# Nanobody design against a SWIM-type domain-containing protein

The target was a SWIM-type domain-containing protein from the TACK group.

Target sequence: MSILSELGLTLDEECVERLEKALEAVHEGRVKKYVFKPSGRVVWIVVGKTRDYWVIPRLYCTCNDFYINVVSRRKNVLCYHIIAQAVAEKTGKYEVFEVSDEEGVKLEEEWRRVED

Starting nanobody, numbered sequentially along the chain: QVKLEESGGGSVQAGGSLRLSCAASGHTSSPISMGWFRQVPGKEREGVARITRELNLAWYADSVRDRFTISQDNAKNTVYLQMNSLKLEDTAIYYCTLRLFDRKTGDGLEYVWGQGTQVTVSS

Folding the sequences together gives this model.
């Protein structure tokens, strides 16, 4: 099954532009997988220009594009961060960080911020 | 430094076929995608087809879907556009494009454009 089918996307022109941005992010090493120990929890992060974005695979991103276009306008698109995470996971092109659950608390607080 | 060399344009009767080629040379280590835009004089340039190099996923404009086929030969850094069942409205200057990784903007992409090749479809 293609990445697009797995994400429920059709390949229109807007989608291909976002896919190209996602491929750039993957190539630049901006997709990170954090594995917390000992809980085993996993958090996916896509590094952006001004901040990092928390991605819940196939479902959600903390970025404004996801809120505006997917949630508010209900377009059948996903932000490039979600696409980047999916591509990275499928191709194995991501960096893995193992951190303690205790250290992870501070990281999660930063990632959960949705402030402008 | 990156150069695009287009070929295969020309004149053809409606219903006919043409095959465009575009080869990339220079310092292109790994383009994100290659593709084609076209422009009718007096109108905005519009996308025709694009193909992602790593995923081999092809996009087509609705006006050309099922008539045009984009393909790539990654060993030669070349993209092809097979244009079948050509119509009068396909007459345009066709531009090859390539998208590169661009670290200057963090999440921006740069287009590299060819010089364009004329395709003329007559009745």
């Amino acid at each position: 099954m293609s990445i697009l089918s797995e994400l429920g996307l059709t390949l229109d022109e807007e989608c291909v532009e976002r896919l190209e941005k996602a491929l750039e992010a993957v190539h630049e090493g901006r997709v990170k997988k954090y594995v917390f120990k000992p809980s085993g929890r996993v958090v996916w992060i896509v590094v952006g220009k001004t901040r990092d974005y928390w991605v819940i695979p196939r479902l959600y991103c903390t970025c404004n594009d996801f809120y505006i276009n997917v949630v508010s306008r209900r377009k059948n698109v996903l932000c490039y961060h979600i696409i980047a995470q999916a591509v990275a996971e499928k191709t194995g092109k991501y960096e893995v960080f193992e951190v303690s659950d205790e250290e992870g608390v501070k990281l999660e607080e930063e990632w959960r911020r949705v402030e402008d | 430094q990156v150069k695009l060399e287009e070929s295969g344009g020309g004149s053809v009767q409606a219903g006919g076929s043409l095959r465009l080629s575009c080869a990339a040379s220079g310092h292109t280590s790994s383009p994100i995608s290659m593709g084609w835009f076209r422009q009718v004089p007096g109108k905005e340039r519009e996308g025709v087809a694009r193909i992602t190099r790593e995923l081999n996923l092809a996009w087509y404009a609705d006006s050309v879907r099922d008539r045009f086929t984009i393909s790539q030969d990654n060993a030669k850094n070349t993209v092809y556009l097979q244009m079948n069942s050509l119509k009068l409205e396909d007459t345009a200057i066709y531009y090859c494009t390539l998208r590169l990784f661009d670290r200057k903007t963090g999440d921006g992409l740069e287009y590299v454009w060819g010089q364009g090749t004329q395709v003329t479809v007559s009745s």

All structures and effects on binding described here were inferred by computation, not observed in experiments.

## The target helix from Glu17 to Glu28

Lysine in place of the binder's Arg99, in CDR3, was computed to be favorable. Arginine had formed salt bridges with the target's Glu17 and Glu20. Lysine kept the positive charge but paired only with Glu20, while the binder's Arg50 gained a salt bridge to the target's Glu13. The smaller charged group may have let both basic residues settle better along this acidic helix. This design became the parent sequence, the basis for further swaps and comparisons.

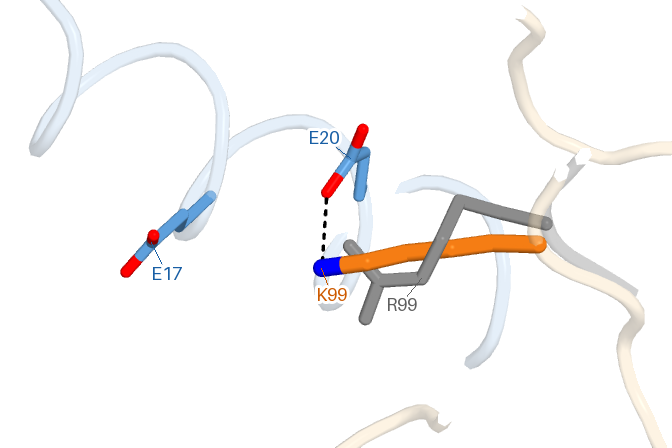
Lysine (orange) in place of Arg99 (gray), with the target's Glu17 and Glu20 (blue). Here and below, any dashes link polar atoms that lie close in one sampled model; the text goes by what most predictions agree on, which may be fewer bonds.

With leucine in place of Ile32, in the binder's CDR1, the computed effect was strongly unfavorable. Isoleucine had rested against the target's Glu20, Leu23 and Glu24, but the new design could not be placed reliably. The two side chains differ mainly in where they branch, so shape probably mattered here.

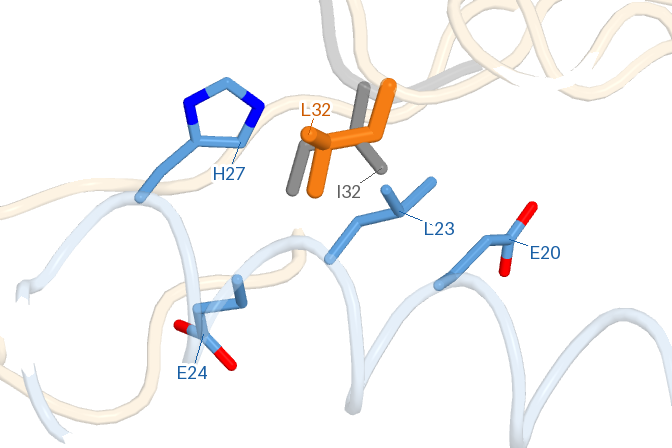
Leucine in place of Ile32, with target residues Glu20, Leu23, Glu24 and His27.

Arginine in place of the same Ile32 was also computed to be unfavorable, though less severely. A positive charge might seem suited to the target's Glu20 and Glu24, yet no dependable binding arrangement emerged. Both results suggested a preference for isoleucine's compact, branched shape, and it stayed.

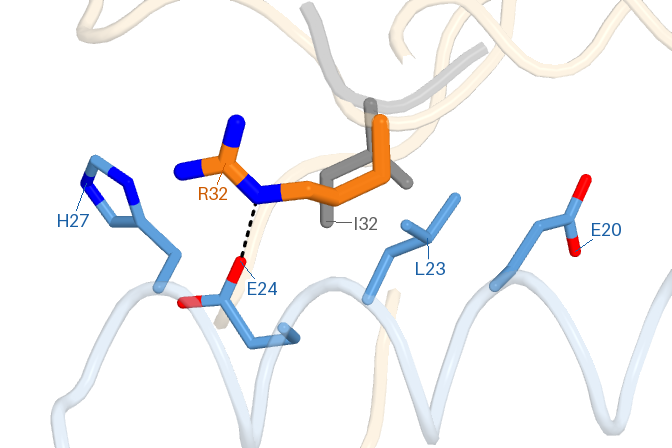
Arginine in place of Ile32, with target residues Glu20, Leu23, Glu24 and His27.

Tyrosine in place of the binder's Phe101, in CDR3, was computed to be neutral. Phenylalanine had lain against the target's Glu24 and His27. Tyrosine kept those contacts and also reached Leu23, without any evident benefit.

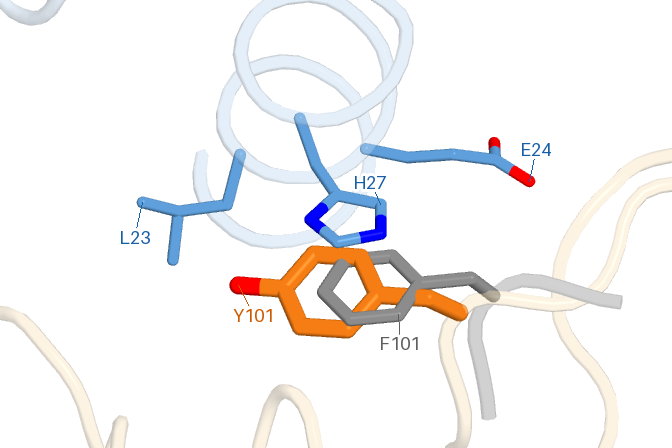
Tyrosine in place of Phe101, with target residues Leu23, Glu24 and His27.

Nor did tryptophan in place of Phe101 appreciably change predicted binding. The larger ring exchanged the target's Glu24 for Glu28 while keeping His27, which also gained a hydrogen bond from the binder's Glu54. The site appeared roomy enough for different rings, and the parent sequence kept phenylalanine.

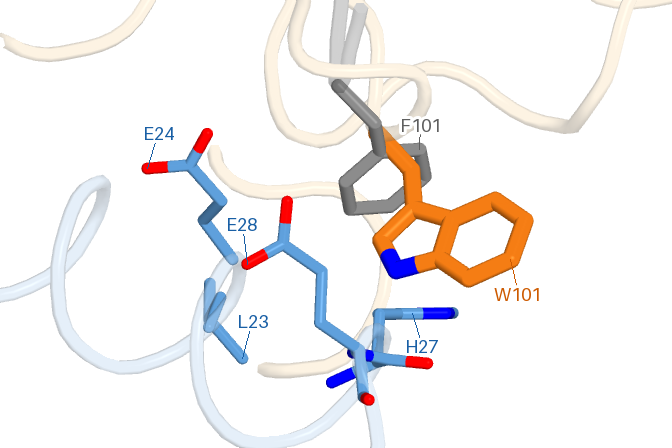
Tryptophan in place of Phe101, with target residues Leu23, Glu24, His27 and Glu28.

One design combined histidine in place of the binder's Ser33 with serine in place of its Lys104, and was computed to be highly unfavorable. Ser33, in CDR1, had hydrogen-bonded to the target's Glu20, while Lys104, in CDR3, had formed salt bridges with Glu24 and Glu28. The resulting complex was too uncertain to interpret. Crowding at Glu20, the lost charge or both could have been responsible.

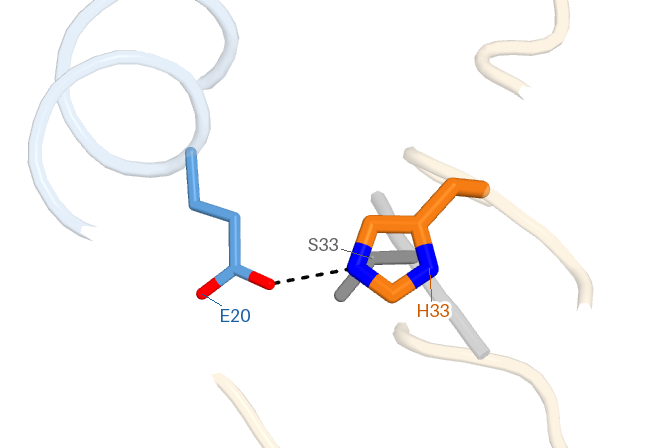
Histidine in place of Ser33, with the target's Glu20.

## CDR2 and the neighboring CDR1 and CDR3 positions

Aspartate in place of the binder's Leu55, in CDR2, had a large unfavorable effect in the computation. Leucine had nestled against the target's Leu19 and Leu23, whereas the aspartate design found no convincing placement. Burying a charge against nonpolar side chains is costly, which probably explained the result.

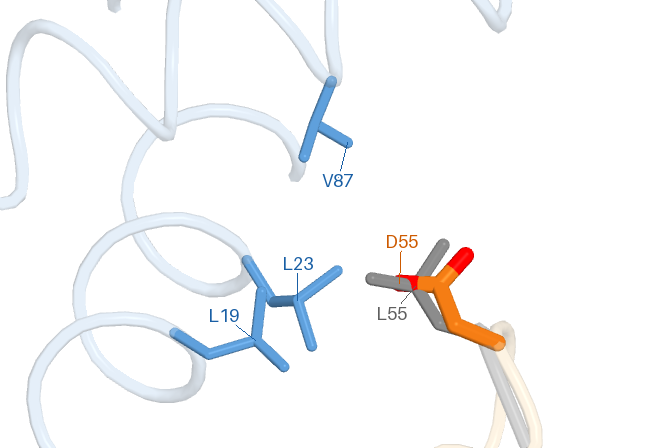
Aspartate in place of Leu55, laid onto the parent's pose, with target residues Leu19, Leu23 and Val87.

Isoleucine in place of the binder's Thr52, also in CDR2, was computed to be favorable. Threonine had touched the target's Leu19 and Leu23, and isoleucine instead met Val16 and Glu20. The binder's Arg50 lost its salt bridge to Glu13. Isoleucine keeps threonine's branching but replaces the hydroxyl with hydrocarbon, which plausibly suited this largely nonpolar patch. The swap joined Lys99 in the parent sequence.

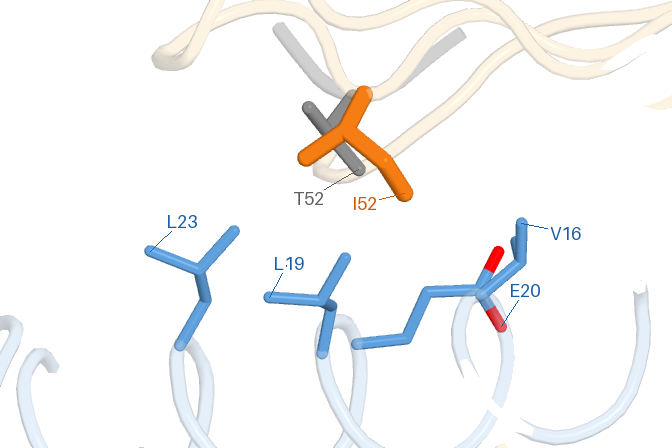
Isoleucine in place of Thr52, with target residues Val16, Leu19, Glu20 and Leu23.

The computed effect of isoleucine in place of the binder's Ser30 was negligible. Neither side chain at this CDR1 position made lasting contact with the target, so the added hydrocarbon apparently had nothing to cover. The binder's Ile52 lost touch with the target's Val16, and the swap was not kept.

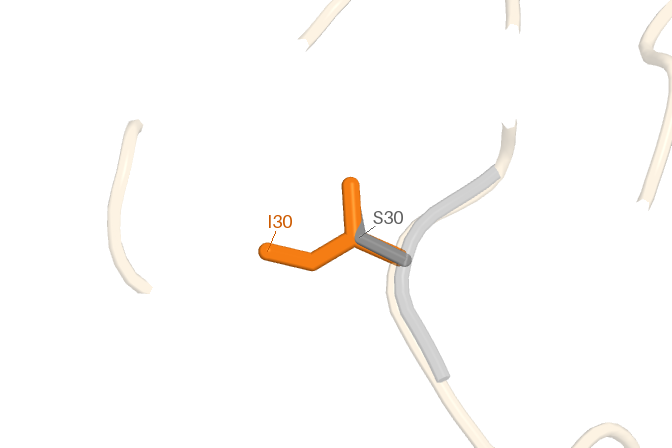
Isoleucine in place of Ser30, with no target residue close enough to draw.

Glycine in place of the binder's Ala58, in CDR2, was likewise computed to be neutral. Both residues only grazed the target's Leu11, suggesting that alanine's methyl group contributed little. Ile52 again lost its contact with the target's Val16, and alanine stayed.

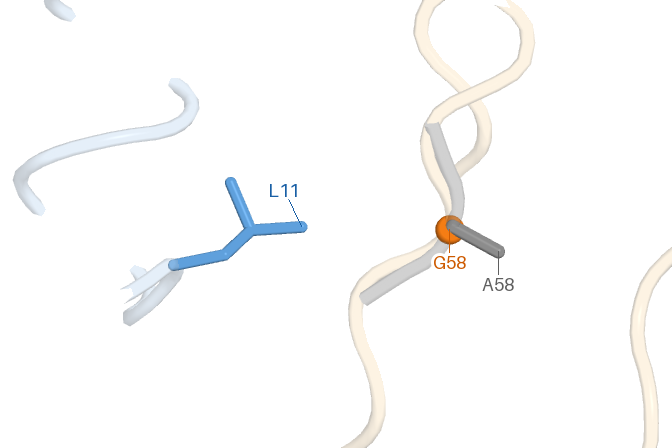
Glycine in place of Ala58, with the target's Leu11.

Threonine in place of the binder's Phe101 left predicted binding about the same. In this parent, the ring had covered the target's Leu23, Glu24 and His27, whereas threonine merely brushed Glu24 and Glu28. Phenylalanine was retained, but it seemed to contribute less than its contacts implied.

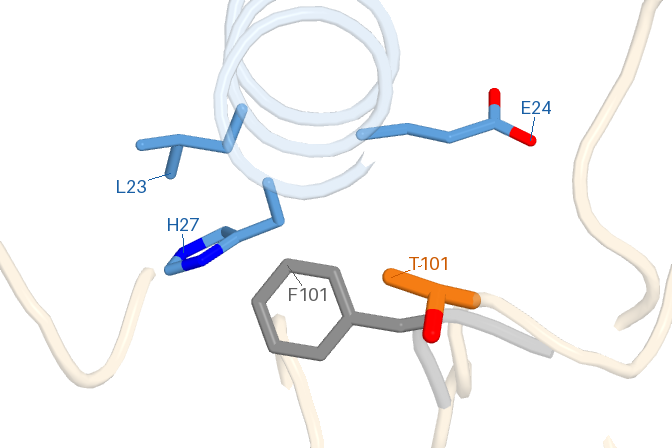
Threonine in place of Phe101, with target residues Leu23, Glu24 and His27.

For lysine in place of the binder's Arg50, in CDR2, the computation showed no real change. Arginine had leaned on the target's Val16 in this parent. Lysine did the same and added a salt bridge to Glu20. Either long, basic side chain appeared acceptable, and arginine remained.

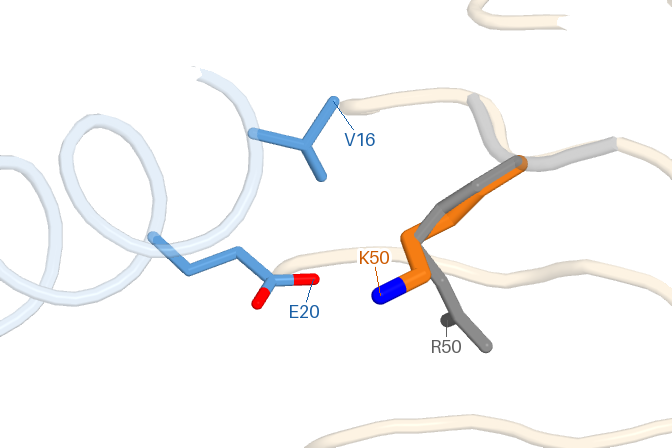
Lysine in place of Arg50, with target residues Val16 and Glu20.

Phenylalanine in place of the binder's Leu55 was computed to be unfavorable. Leucine had contacted the target's Leu23, and the ring reached Val87 as well, but the binder's Glu54 lost its salt bridge to the target's Lys93. The extra bulk may have displaced its neighbor. Taken with the aspartate result, this suggested a site for a medium-sized nonpolar residue, and leucine stayed.

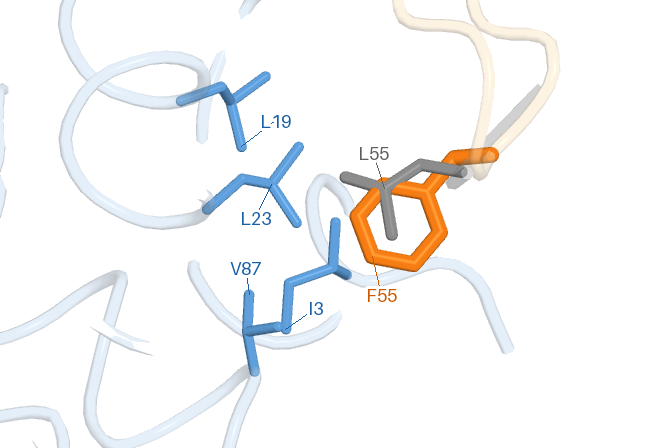
Phenylalanine in place of Leu55, with target residues Ile3, Leu19, Leu23 and Val87.

Arginine in place of the binder's Ser33 came out as strongly unfavorable in the computation. Serine had sat against the target's Glu20 and hydrogen-bonded to it, while the arginine design had no trustworthy placement despite its complementary charge. As with histidine earlier, there was probably too little room for a large side chain.

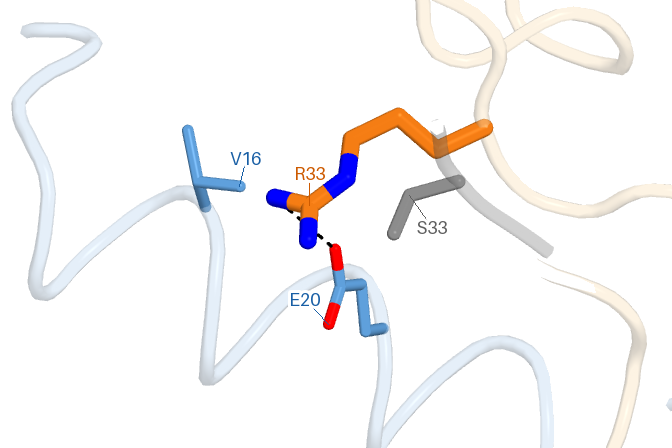
Arginine in place of Ser33, with target residues Val16 and Glu20.

## The target's N-terminal region and the interface margins

Phenylalanine in place of both Glu54 and Trp59, in the binder's CDR2, was computed to be very unfavorable. Glu54 had paired with the target's Lys93, and Trp59 had spread across Leu11, Asp12, Glu13 and Val16, where a loop enters the helix. The new complex could not be modelled with confidence. One swap removed a charge and the other shrank a broad ring, but their effects could not be separated.

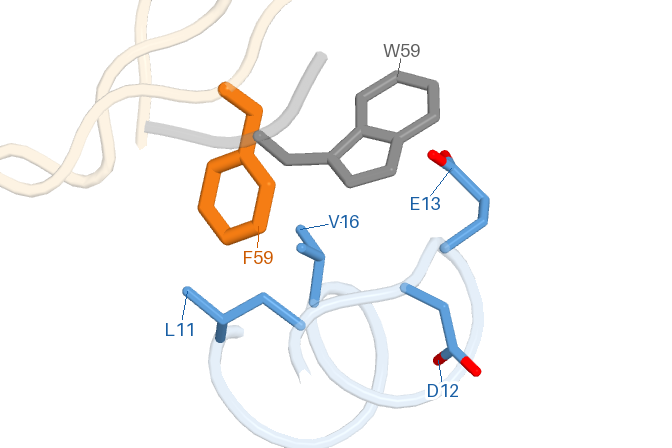
Phenylalanine in place of Trp59, with target residues Leu11, Asp12, Glu13 and Val16.

Isoleucine in place of the binder's Leu57, together with tyrosine in place of its Glu110, was computed to be favorable. In CDR2, Leu57 had touched only the target's Leu4, whereas isoleucine also reached Leu11 and Leu19. Position 110, in CDR3, had no persistent target contact before or after.

Elsewhere, the binder's Glu54 gained contact with the target's Leu23, and Leu55 with Leu19 and Val87. Ile52 lost Val16 and Glu20, and Phe101 lost Leu23. Closer nonpolar packing by CDR2 may have helped, as might removing a negative charge from a binder facing an acidic surface. Neither swap was tested alone, and both entered the parent sequence.

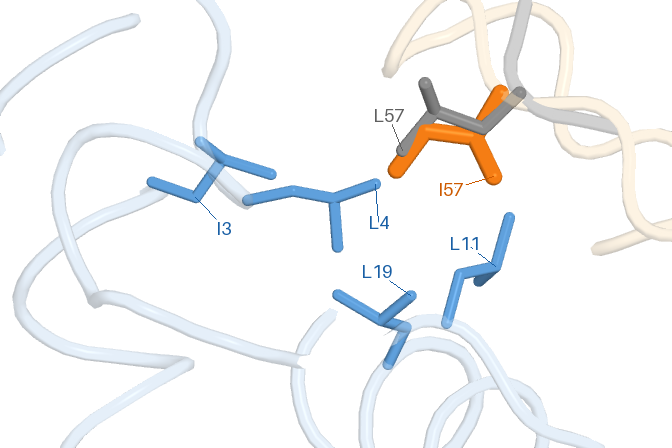
Isoleucine in place of Leu57, with target residues Ile3, Leu4, Leu11 and Leu19.

On this new parent, tyrosine in place of the binder's Phe101 was again computed to be neutral. Both rings lay against the target's Glu24, His27 and Glu28. The binder's Arg103 gained a hydrogen bond to the backbone of His27, without clear benefit, so phenylalanine stayed.

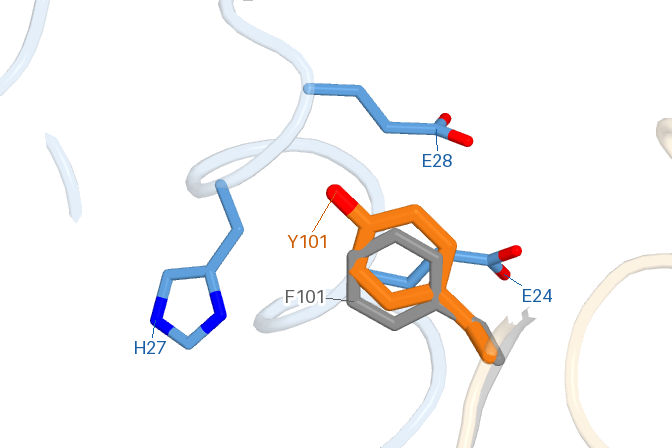
Tyrosine in place of Phe101, with target residues Glu24, His27 and Glu28.

The computation found isoleucine in place of the binder's Thr28, in CDR1, unfavorable. Neither residue touched the target consistently, so direct contacts did not explain the result. In CDR2, Glu54 lost the target's Leu23, and Leu55 and Ile57 lost Leu19, hinting at an indirect shift. Threonine was kept.

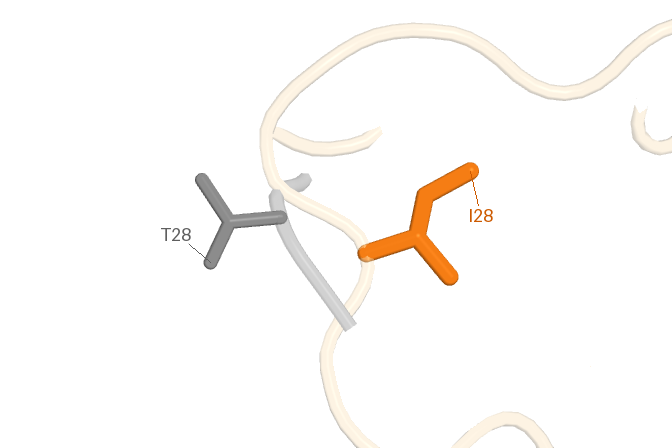
Isoleucine in place of Thr28, with no target residue close enough to draw.

## The interface as a whole

The best design carried Ile52, Ile57, Lys99 and Tyr110. It was computed to be far more favorable than the starting nanobody, although its modelled interface was only moderately certain.

Final sequence: QVKLEESGGGSVQAGGSLRLSCAASGHTSSPISMGWFRQVPGKEREGVARIIRELNIAWYADSVRDRFTISQDNAKNTVYLQMNSLKLEDTAIYYCTLKLFDRKTGDGLYYVWGQGTQVTVSS

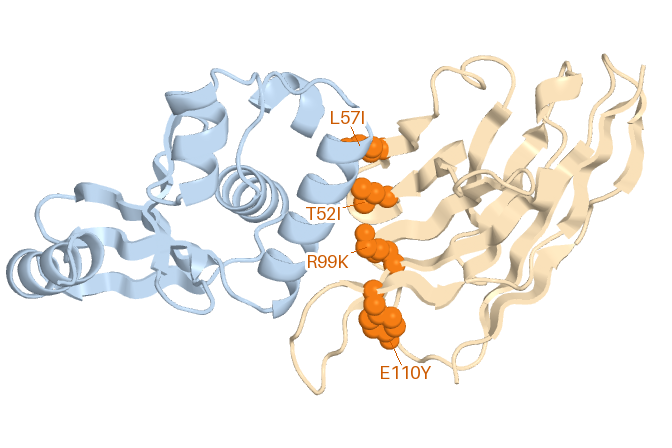
The final complex, with the target pale blue, the binder pale orange and the changed side chains as orange spheres.

The predictions favored matching two neighboring surfaces on the target. Its nonpolar patch of Leu4, Leu11, Leu19, Leu23 and Val87 suited medium-sized aliphatic side chains, supplied by the binder's Ile52, Leu55 and Ile57. Its acidic stretch of Glu13, Glu17 and Glu20 suited basic residues at binder positions 50 and 99, with lysine preferred at 99. Close to Glu20, the predictions favored the binder's branched Ile32 and small, hydrogen-bonding Ser33.

The binder's broad Trp59 and acidic Glu54 appeared worth preserving, though they were only changed together. Position 101 tolerated varied side chains, and the swaps at 30 and 58 made little difference. The predictions argued against aspartate or an aromatic ring at 55, leucine or arginine at 32, bulk at 33 and isoleucine at 28. Even beside the target's glutamates, a positive charge appeared useful only where it had room to fit.